# Side-chain substitutions in an antibody Fv against acyl carrier protein

Acyl carrier protein is a small, acidic protein that holds growing chains during fatty acid synthesis. The target here came from Eubacteriales.

Target sequence: MFEAIKRILVEDMQVKPEDVTLEAELVNDLGINSLELADLILMCEEKFGIEIKDEDIHKFITVGDVVTYLTEQGVSLDSIKD

Starting Fv sequence: VH: EVQLVESGGGLVQPGRSLKLSCLASGSTSRIKLMKWIRQAPGKGLEWVASIRRRRDRAYYADTVKGRFTISRDNARNTLYLQMTSLRSEDTALYYCAAYEILKGRELREFWGPGTVVTVSS VL: EIVLTQSPTTMAASPGEKVTLNCLASSSVIDLTWYQQKSGASPKLWIYGTSNLASGVPNRFSGSGSGTSYSLAISSMEAEDVATYYCLHSQFGFPGTFGAGTKLELK

The site centered on the target's helix from Ser34 to Glu46, where hydrophobic Leu35, Ala38, Ile41 and Leu42 lay among acidic Glu36, Asp39, Glu45 and Glu46. It was flanked by loops around Gln14 and Gly31 and by a helical stretch carrying Asp54 and Ile57.

Binder residues are marked HC (heavy chain) or LC (light chain) and numbered sequentially along each chain; unmarked residues are the target's. Each design was made from the best so far, the parent sequence, and compared with it. All structures and outcomes below are model predictions, untested by experiment.

## HC Arg57Lys + HC Tyr59Trp

In CDR-H2, HC Arg57 formed salt bridges with Glu51 and Asp54, while HC Tyr59 packed against and hydrogen-bonded to Asp54. Substituting both was predicted to be tolerated, with no gain, and the parent sequence stayed. The lysine bridged only to Asp54, and the tryptophan kept a hydrogen bond to it. Preserving a positive charge and a donor near this carboxylate was apparently enough.

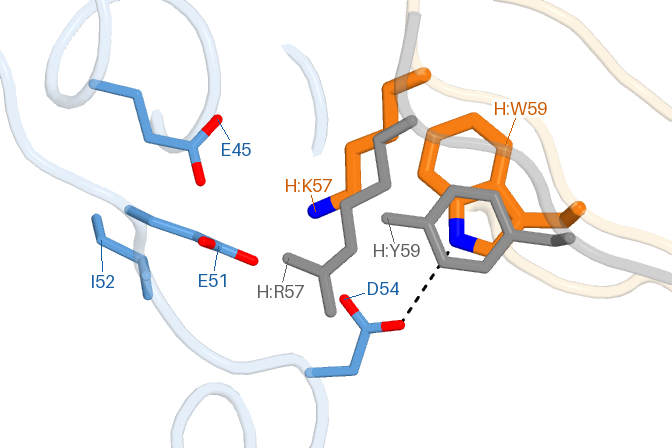
HC Arg57Lys + HC Tyr59Trp near Glu51 and Asp54, with old side chains gray, new ones orange and target residues blue. In every panel, a dashed line is a polar contact in that particular model; the text follows the consensus of the predictions, so the two can differ.

## HC Arg52Tyr + HC Leu107Ile

HC Arg52, in CDR-H2, lay against Leu42 and paired with Glu45; HC Leu107, in CDR-H3, touched Leu35. The design scored far above the parent sequence and replaced it.

The tyrosine covered both Ala38 and Leu42, and the isoleucine stayed on Leu35. Nearby, HC Arg54 gained a salt bridge to Asp39 and contact with Met43, and HC Arg55 bonded to the Glu45 backbone, although HC Arg57 lost Glu51. A ring probably suited this hydrophobic face better than a charge, but the two substitutions were not tested separately.

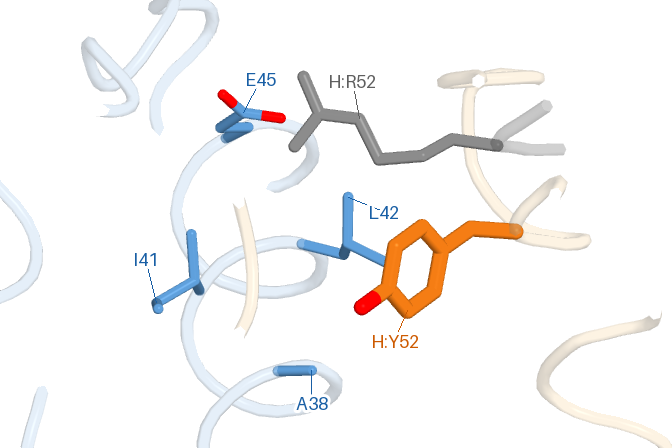
HC Arg52Tyr beside Ala38, Ile41, Leu42 and Glu45.

## LC Asp31Gln + LC Phe94Leu

LC Asp31, in CDR-L1, hydrogen-bonded to both the backbone and side chain of Ser34, whereas LC Phe94, in CDR-L3, only grazed Asp54. This pair came out far behind in the prediction. The glutamine bonded to the backbones of Ile32 and Ser34 but missed the serine hydroxyl, and the leucine made no steady contact. A short carboxylate may fit best here, since the first turn of a helix offers free backbone NH groups.

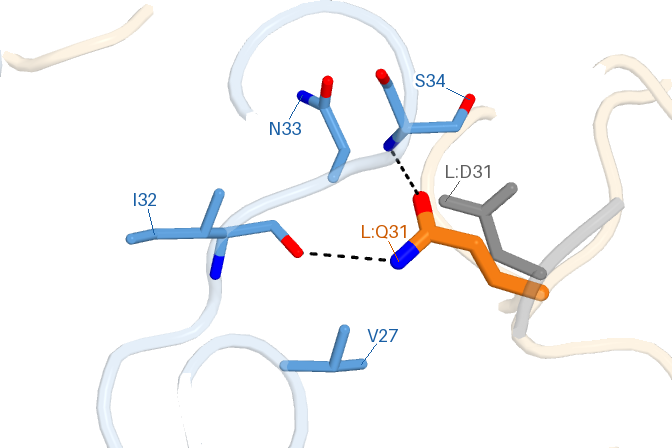
LC Asp31Gln near Ile32, Asn33 and Ser34.

## HC Tyr99Leu + LC Asp31Gly

HC Tyr99, in CDR-H3, rested on Leu35, and LC Asp31 held Ser34. Substituting them was predicted to be damaging. The leucine still touched Leu35, as now did HC Lys32, HC Leu33 and HC Tyr52, but the glycine lost steady contact with the target. The extra packing probably could not offset the missing hydrogen bonds to Ser34.

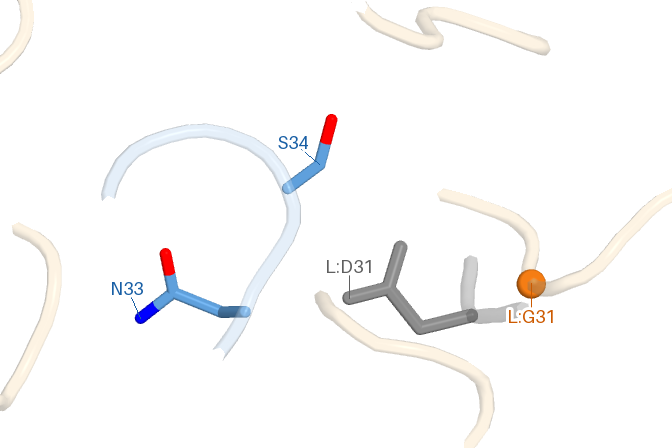
LC Asp31Gly next to Asn33 and Ser34.

## HC Tyr59Ile + LC Ile30Glu

HC Tyr59 hydrogen-bonded to Asp54, and LC Ile30, in CDR-L1, packed against Val27 and Ser34. The design fell far below the parent sequence. The new isoleucine had no lasting contact, and the glutamate merely brushed Val27 and Leu37. Placing a negative charge against a hydrophobic patch on an acidic protein was a plausible cause, though the lost hydrogen bond may have contributed.

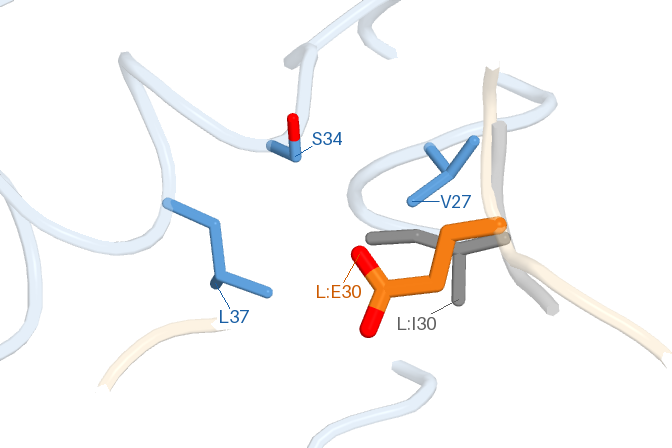
LC Ile30Glu facing Val27, Ser34 and Leu37.

## HC Arg105Tyr + LC Phe92Leu

HC Arg105, in CDR-H3, touched Gln14, formed a salt bridge with Glu36 and bonded to the backbones of Leu30 and Gly31. LC Phe92, in CDR-L3, sat on Ala38, Ile41, Leu42 and Ile57. The combination came out behind in the prediction.

The tyrosine bonded instead to the backbone from Met13 to Val15, and the leucine kept all its hydrophobic partners but Leu42. Arginine can engage a carboxylate and backbone carbonyls at once, which a neutral phenol probably could not match.

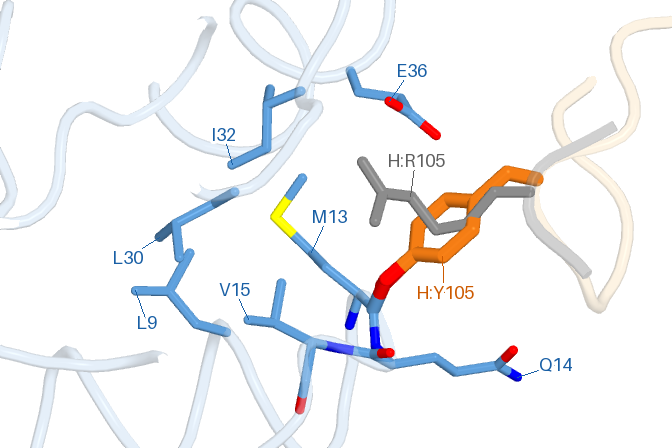
HC Arg105Tyr among Met13, Gln14, Val15, Leu30 and Glu36.

## HC Arg55Lys + LC Asp31Tyr

HC Arg55, in CDR-H2, lay along Leu42, Glu45 and Glu46, holding Glu45 by a salt bridge and a backbone hydrogen bond; LC Asp31 gripped Ser34. These substitutions were predicted to be severely damaging. The complex could not be modelled with confidence, so no new contacts could be assigned. A bulky ring may have crowded the start of the helix, but that remained conjecture.

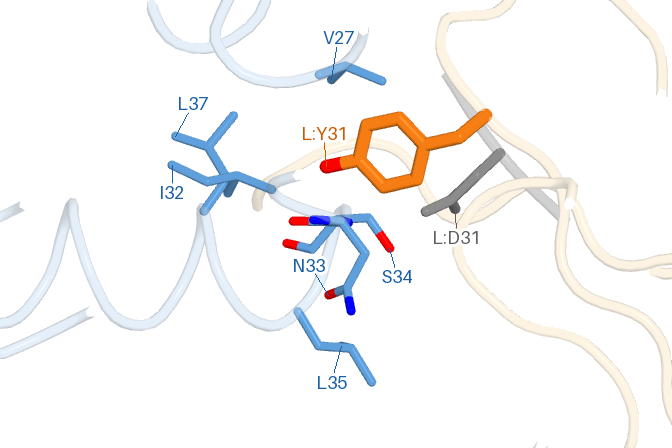
LC Asp31Tyr in the vicinity of Asn33, Ser34 and Leu35.

## HC Tyr59Asn + LC Phe92Leu

HC Tyr59 supplied a hydrogen bond to Asp54, and LC Phe92 covered Ala38, Ile41, Leu42 and Ile57. The design scored level with the parent sequence, which was retained. The asparagine scarcely reached Asp54, while the leucine kept the phenylalanine's partners. This suggested that the hydrogen bond was dispensable and that the hydrophobic patch needed no aromatic ring. It also pointed toward HC Arg105Tyr and LC Ile30Glu as the costlier halves of their earlier pairs.

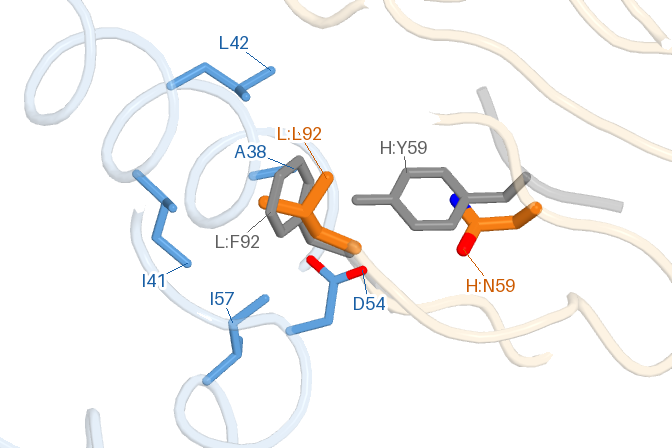
LC Phe92Leu + HC Tyr59Asn with Ala38, Ile41, Leu42, Asp54 and Ile57.

## HC Tyr52Lys + HC Ile101Leu

HC Tyr52 covered Ala38 and Leu42, and HC Ile101, in CDR-H3, leaned on Glu36. The prediction put this design far behind. The lysine behaved like the original arginine, touching Leu42 and pairing with Glu45 but leaving Ala38. The leucine shifted to Asp39, and HC Arg54 lost its salt bridge there. Even on an acidic target, an added positive charge seemed a poor exchange for hydrophobic packing.

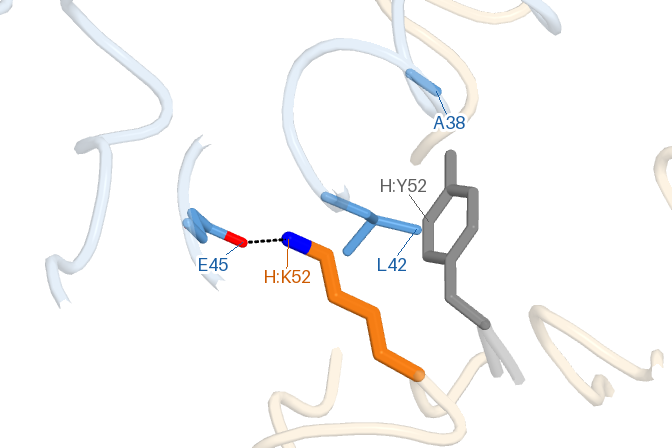
HC Tyr52Lys beside Ala38, Leu42 and Glu45.

## HC Gly104Asp + LC Asp31Glu

The backbone of HC Gly104, in CDR-H3, hydrogen-bonded to Gln14, and LC Asp31 bonded to Ser34. The design scored far below the parent sequence. The glutamate preserved the Ser34 hydrogen bonds and added contact with Asn33, but the new aspartate lost Gln14. An extra negative charge or an altered loop shape may have been responsible, although strain from the longer glutamate could not be excluded.

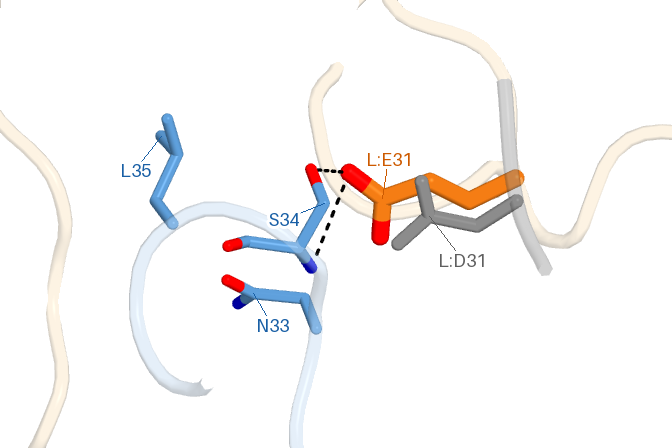
LC Asp31Glu next to Asn33, Ser34 and Leu35.

## HC Tyr99Ile + HC Arg105Pro

HC Tyr99 touched Leu35, while HC Arg105 linked Glu36 with the Leu30 and Gly31 backbones. Changing both was predicted to be highly damaging. The isoleucine hardly met Leu35, and the proline touched only Glu36. With neither a charge nor a hydrogen-bond donor, proline could not reproduce the arginine's network, which likely explained much of the loss.

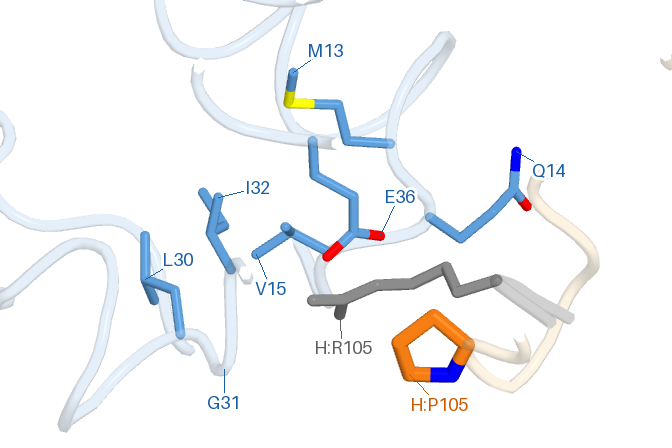
HC Arg105Pro near Gln14, Leu30, Gly31 and Glu36.

## HC Arg54Ile + HC Ile101Met

HC Arg54, in CDR-H2, bridged to Asp39 and Glu46 while lying across Leu42 and Met43; HC Ile101 contacted Glu36. The pair came out behind in the prediction. The methionine stayed on Glu36 and the isoleucine touched Leu42 and Glu46, but the salt bridges disappeared. This position apparently suited a long side chain that could cross hydrophobic surface and end in a charge.

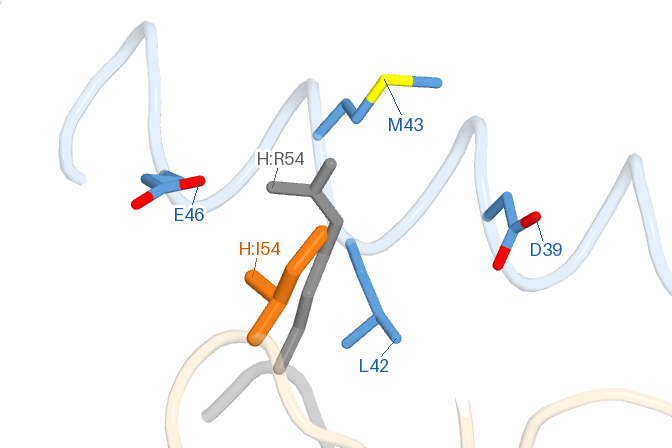
HC Arg54Ile over Asp39, Leu42, Met43 and Glu46.

## HC Tyr99Ser + HC Lys103Pro

Within CDR-H3, HC Tyr99 packed against Leu35 and HC Lys103 grazed Gln14. These substitutions were predicted to be advantageous, and the design became the parent sequence.

Neither new residue made more than slight contact. However, HC Leu33 and HC Ile101 now packed against Leu35, and HC Arg57 bonded to the Ile52 backbone. The small serine may have let its neighbors close in, or the proline may have stiffened the loop; their effects could not be separated.

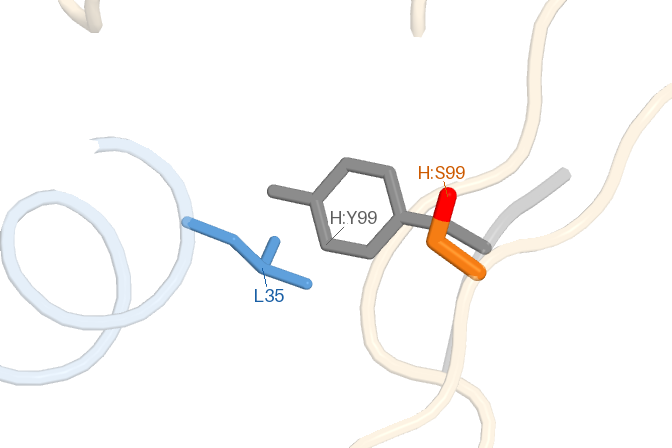
HC Tyr99Ser beside Leu35.

## HC Arg53Leu + LC Phe92Leu

HC Arg53, in CDR-H2, had no steady partner on the target, while LC Phe92 lay on Ala38, Ile41, Leu42 and Ile57. The design scored above the parent sequence and took its place. HC Leu53 also stayed clear of the target, and LC Leu92 kept the same partners, so the contacts did not explain the gain. Removing one charge from an arginine-rich loop may have helped indirectly.

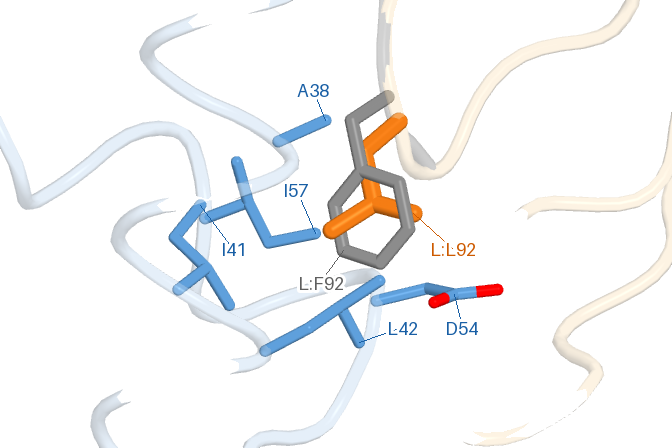
LC Phe92Leu against Ala38, Ile41, Leu42 and Ile57.

## HC Pro103Leu + LC Ile30Tyr

HC Pro103 lightly touched Gln14, and LC Ile30 packed against Val27, Ser34 and Leu37. The substitutions were predicted to be tolerated but no better, and were not carried forward. The leucine remained marginal, while the tyrosine added contacts with Ile32 and Asn33 and a hydrogen bond to the Ile32 backbone. There was apparently room for a larger uncharged residue, though the added contacts brought no net benefit.

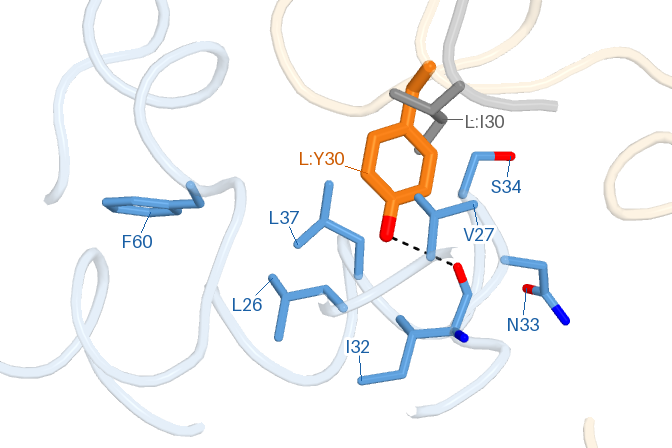
LC Ile30Tyr among Val27, Ile32, Asn33, Ser34 and Leu37.

## HC Tyr52Trp + HC Gly104Tyr

HC Tyr52 by now spanned Leu35, Ala38 and Leu42, and the HC Gly104 backbone bonded to Gln14. The design scored below the parent sequence. Both new residues kept these contacts, but HC Lys32 left Leu35 and HC Leu102 lost its backbone bond to Gln14. The added bulk may have displaced these neighbors.

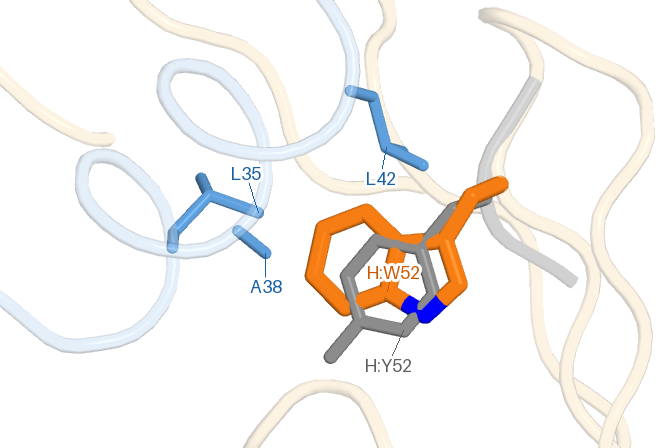
HC Tyr52Trp over Leu35, Ala38 and Leu42.

## HC Tyr52Asn + HC Arg57Phe

HC Tyr52 lay across Leu35, Ala38 and Leu42, and HC Arg57 formed salt bridges with Glu45 and Asp54. This pair came out far behind in the prediction. The asparagine reached only Leu42, the phenylalanine just skimmed that residue, and HC Tyr59 lost its hydrogen bond to Asp54. Both substitutions probably mismatched the surface, putting a small polar group over hydrophobic residues and a nonpolar ring near acids.

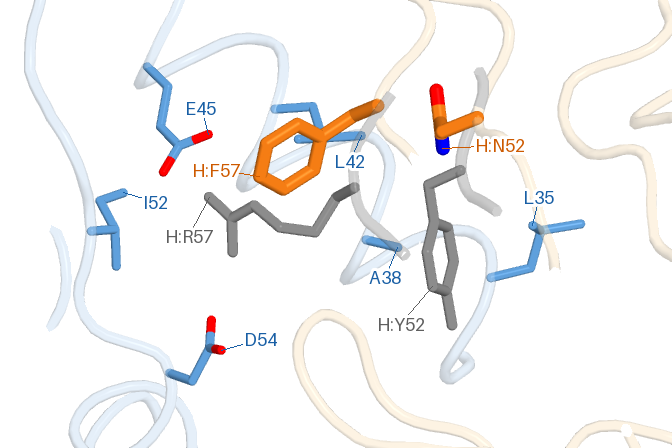
HC Arg57Phe + HC Tyr52Asn with Leu35, Ala38, Leu42, Glu45 and Asp54.

## The resulting design and the target's preferences

The best design carried HC Arg52Tyr + HC Arg53Leu + HC Tyr99Ser + HC Lys103Pro + HC Leu107Ile + LC Phe92Leu. It scored far above the starting Fv, and its interface was modelled with confidence.

Final Fv sequence: VH: EVQLVESGGGLVQPGRSLKLSCLASGSTSRIKLMKWIRQAPGKGLEWVASIYLRRDRAYYADTVKGRFTISRDNARNTLYLQMTSLRSEDTALYYCAASEILPGREIREFWGPGTVVTVSS VL: EIVLTQSPTTMAASPGEKVTLNCLASSSVIDLTWYQQKSGASPKLWIYGTSNLASGVPNRFSGSGSGTSYSLAISSMEAEDVATYYCLHSQLGFPGTFGAGTKLELK

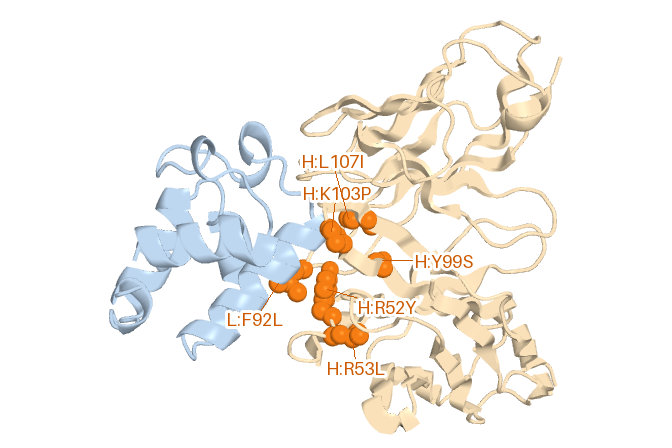
The final complex, with the target pale blue, the binder pale orange and the side chains that differ from the start as orange spheres.

Because substitutions came in pairs, preferences at single positions remained inferences. The predictions favored hydrophobic cover for the central helix: tyrosine at HC 52 over Leu35, Ala38 and Leu42, aliphatic residues at HC 33, 101 and 107 around Leu35, and leucine or phenylalanine at LC 92 against Ile41 and Ile57. LC 30 accepted isoleucine or tyrosine beside Val27 and Leu37.

Around this core, they favored positive charges that met specific acids: HC Lys32 at Asp39, HC Arg54 at Asp39 and Glu46, HC Arg55 at Glu45, arginine or lysine at HC 57 near Asp54, and HC Arg105 at Glu36. The best design also kept LC Asp31 on Ser34 and HC Gly104 beside Gln14, and every design that changed either fell behind. HC 59 and HC 103 allowed more variety, and HC 99 did not need a large side chain.

The predictions argued against adding acids at LC 30 or HC 104, placing charged, small polar or oversized residues at HC 52, and replacing the salt-bridging arginines with neutral side chains.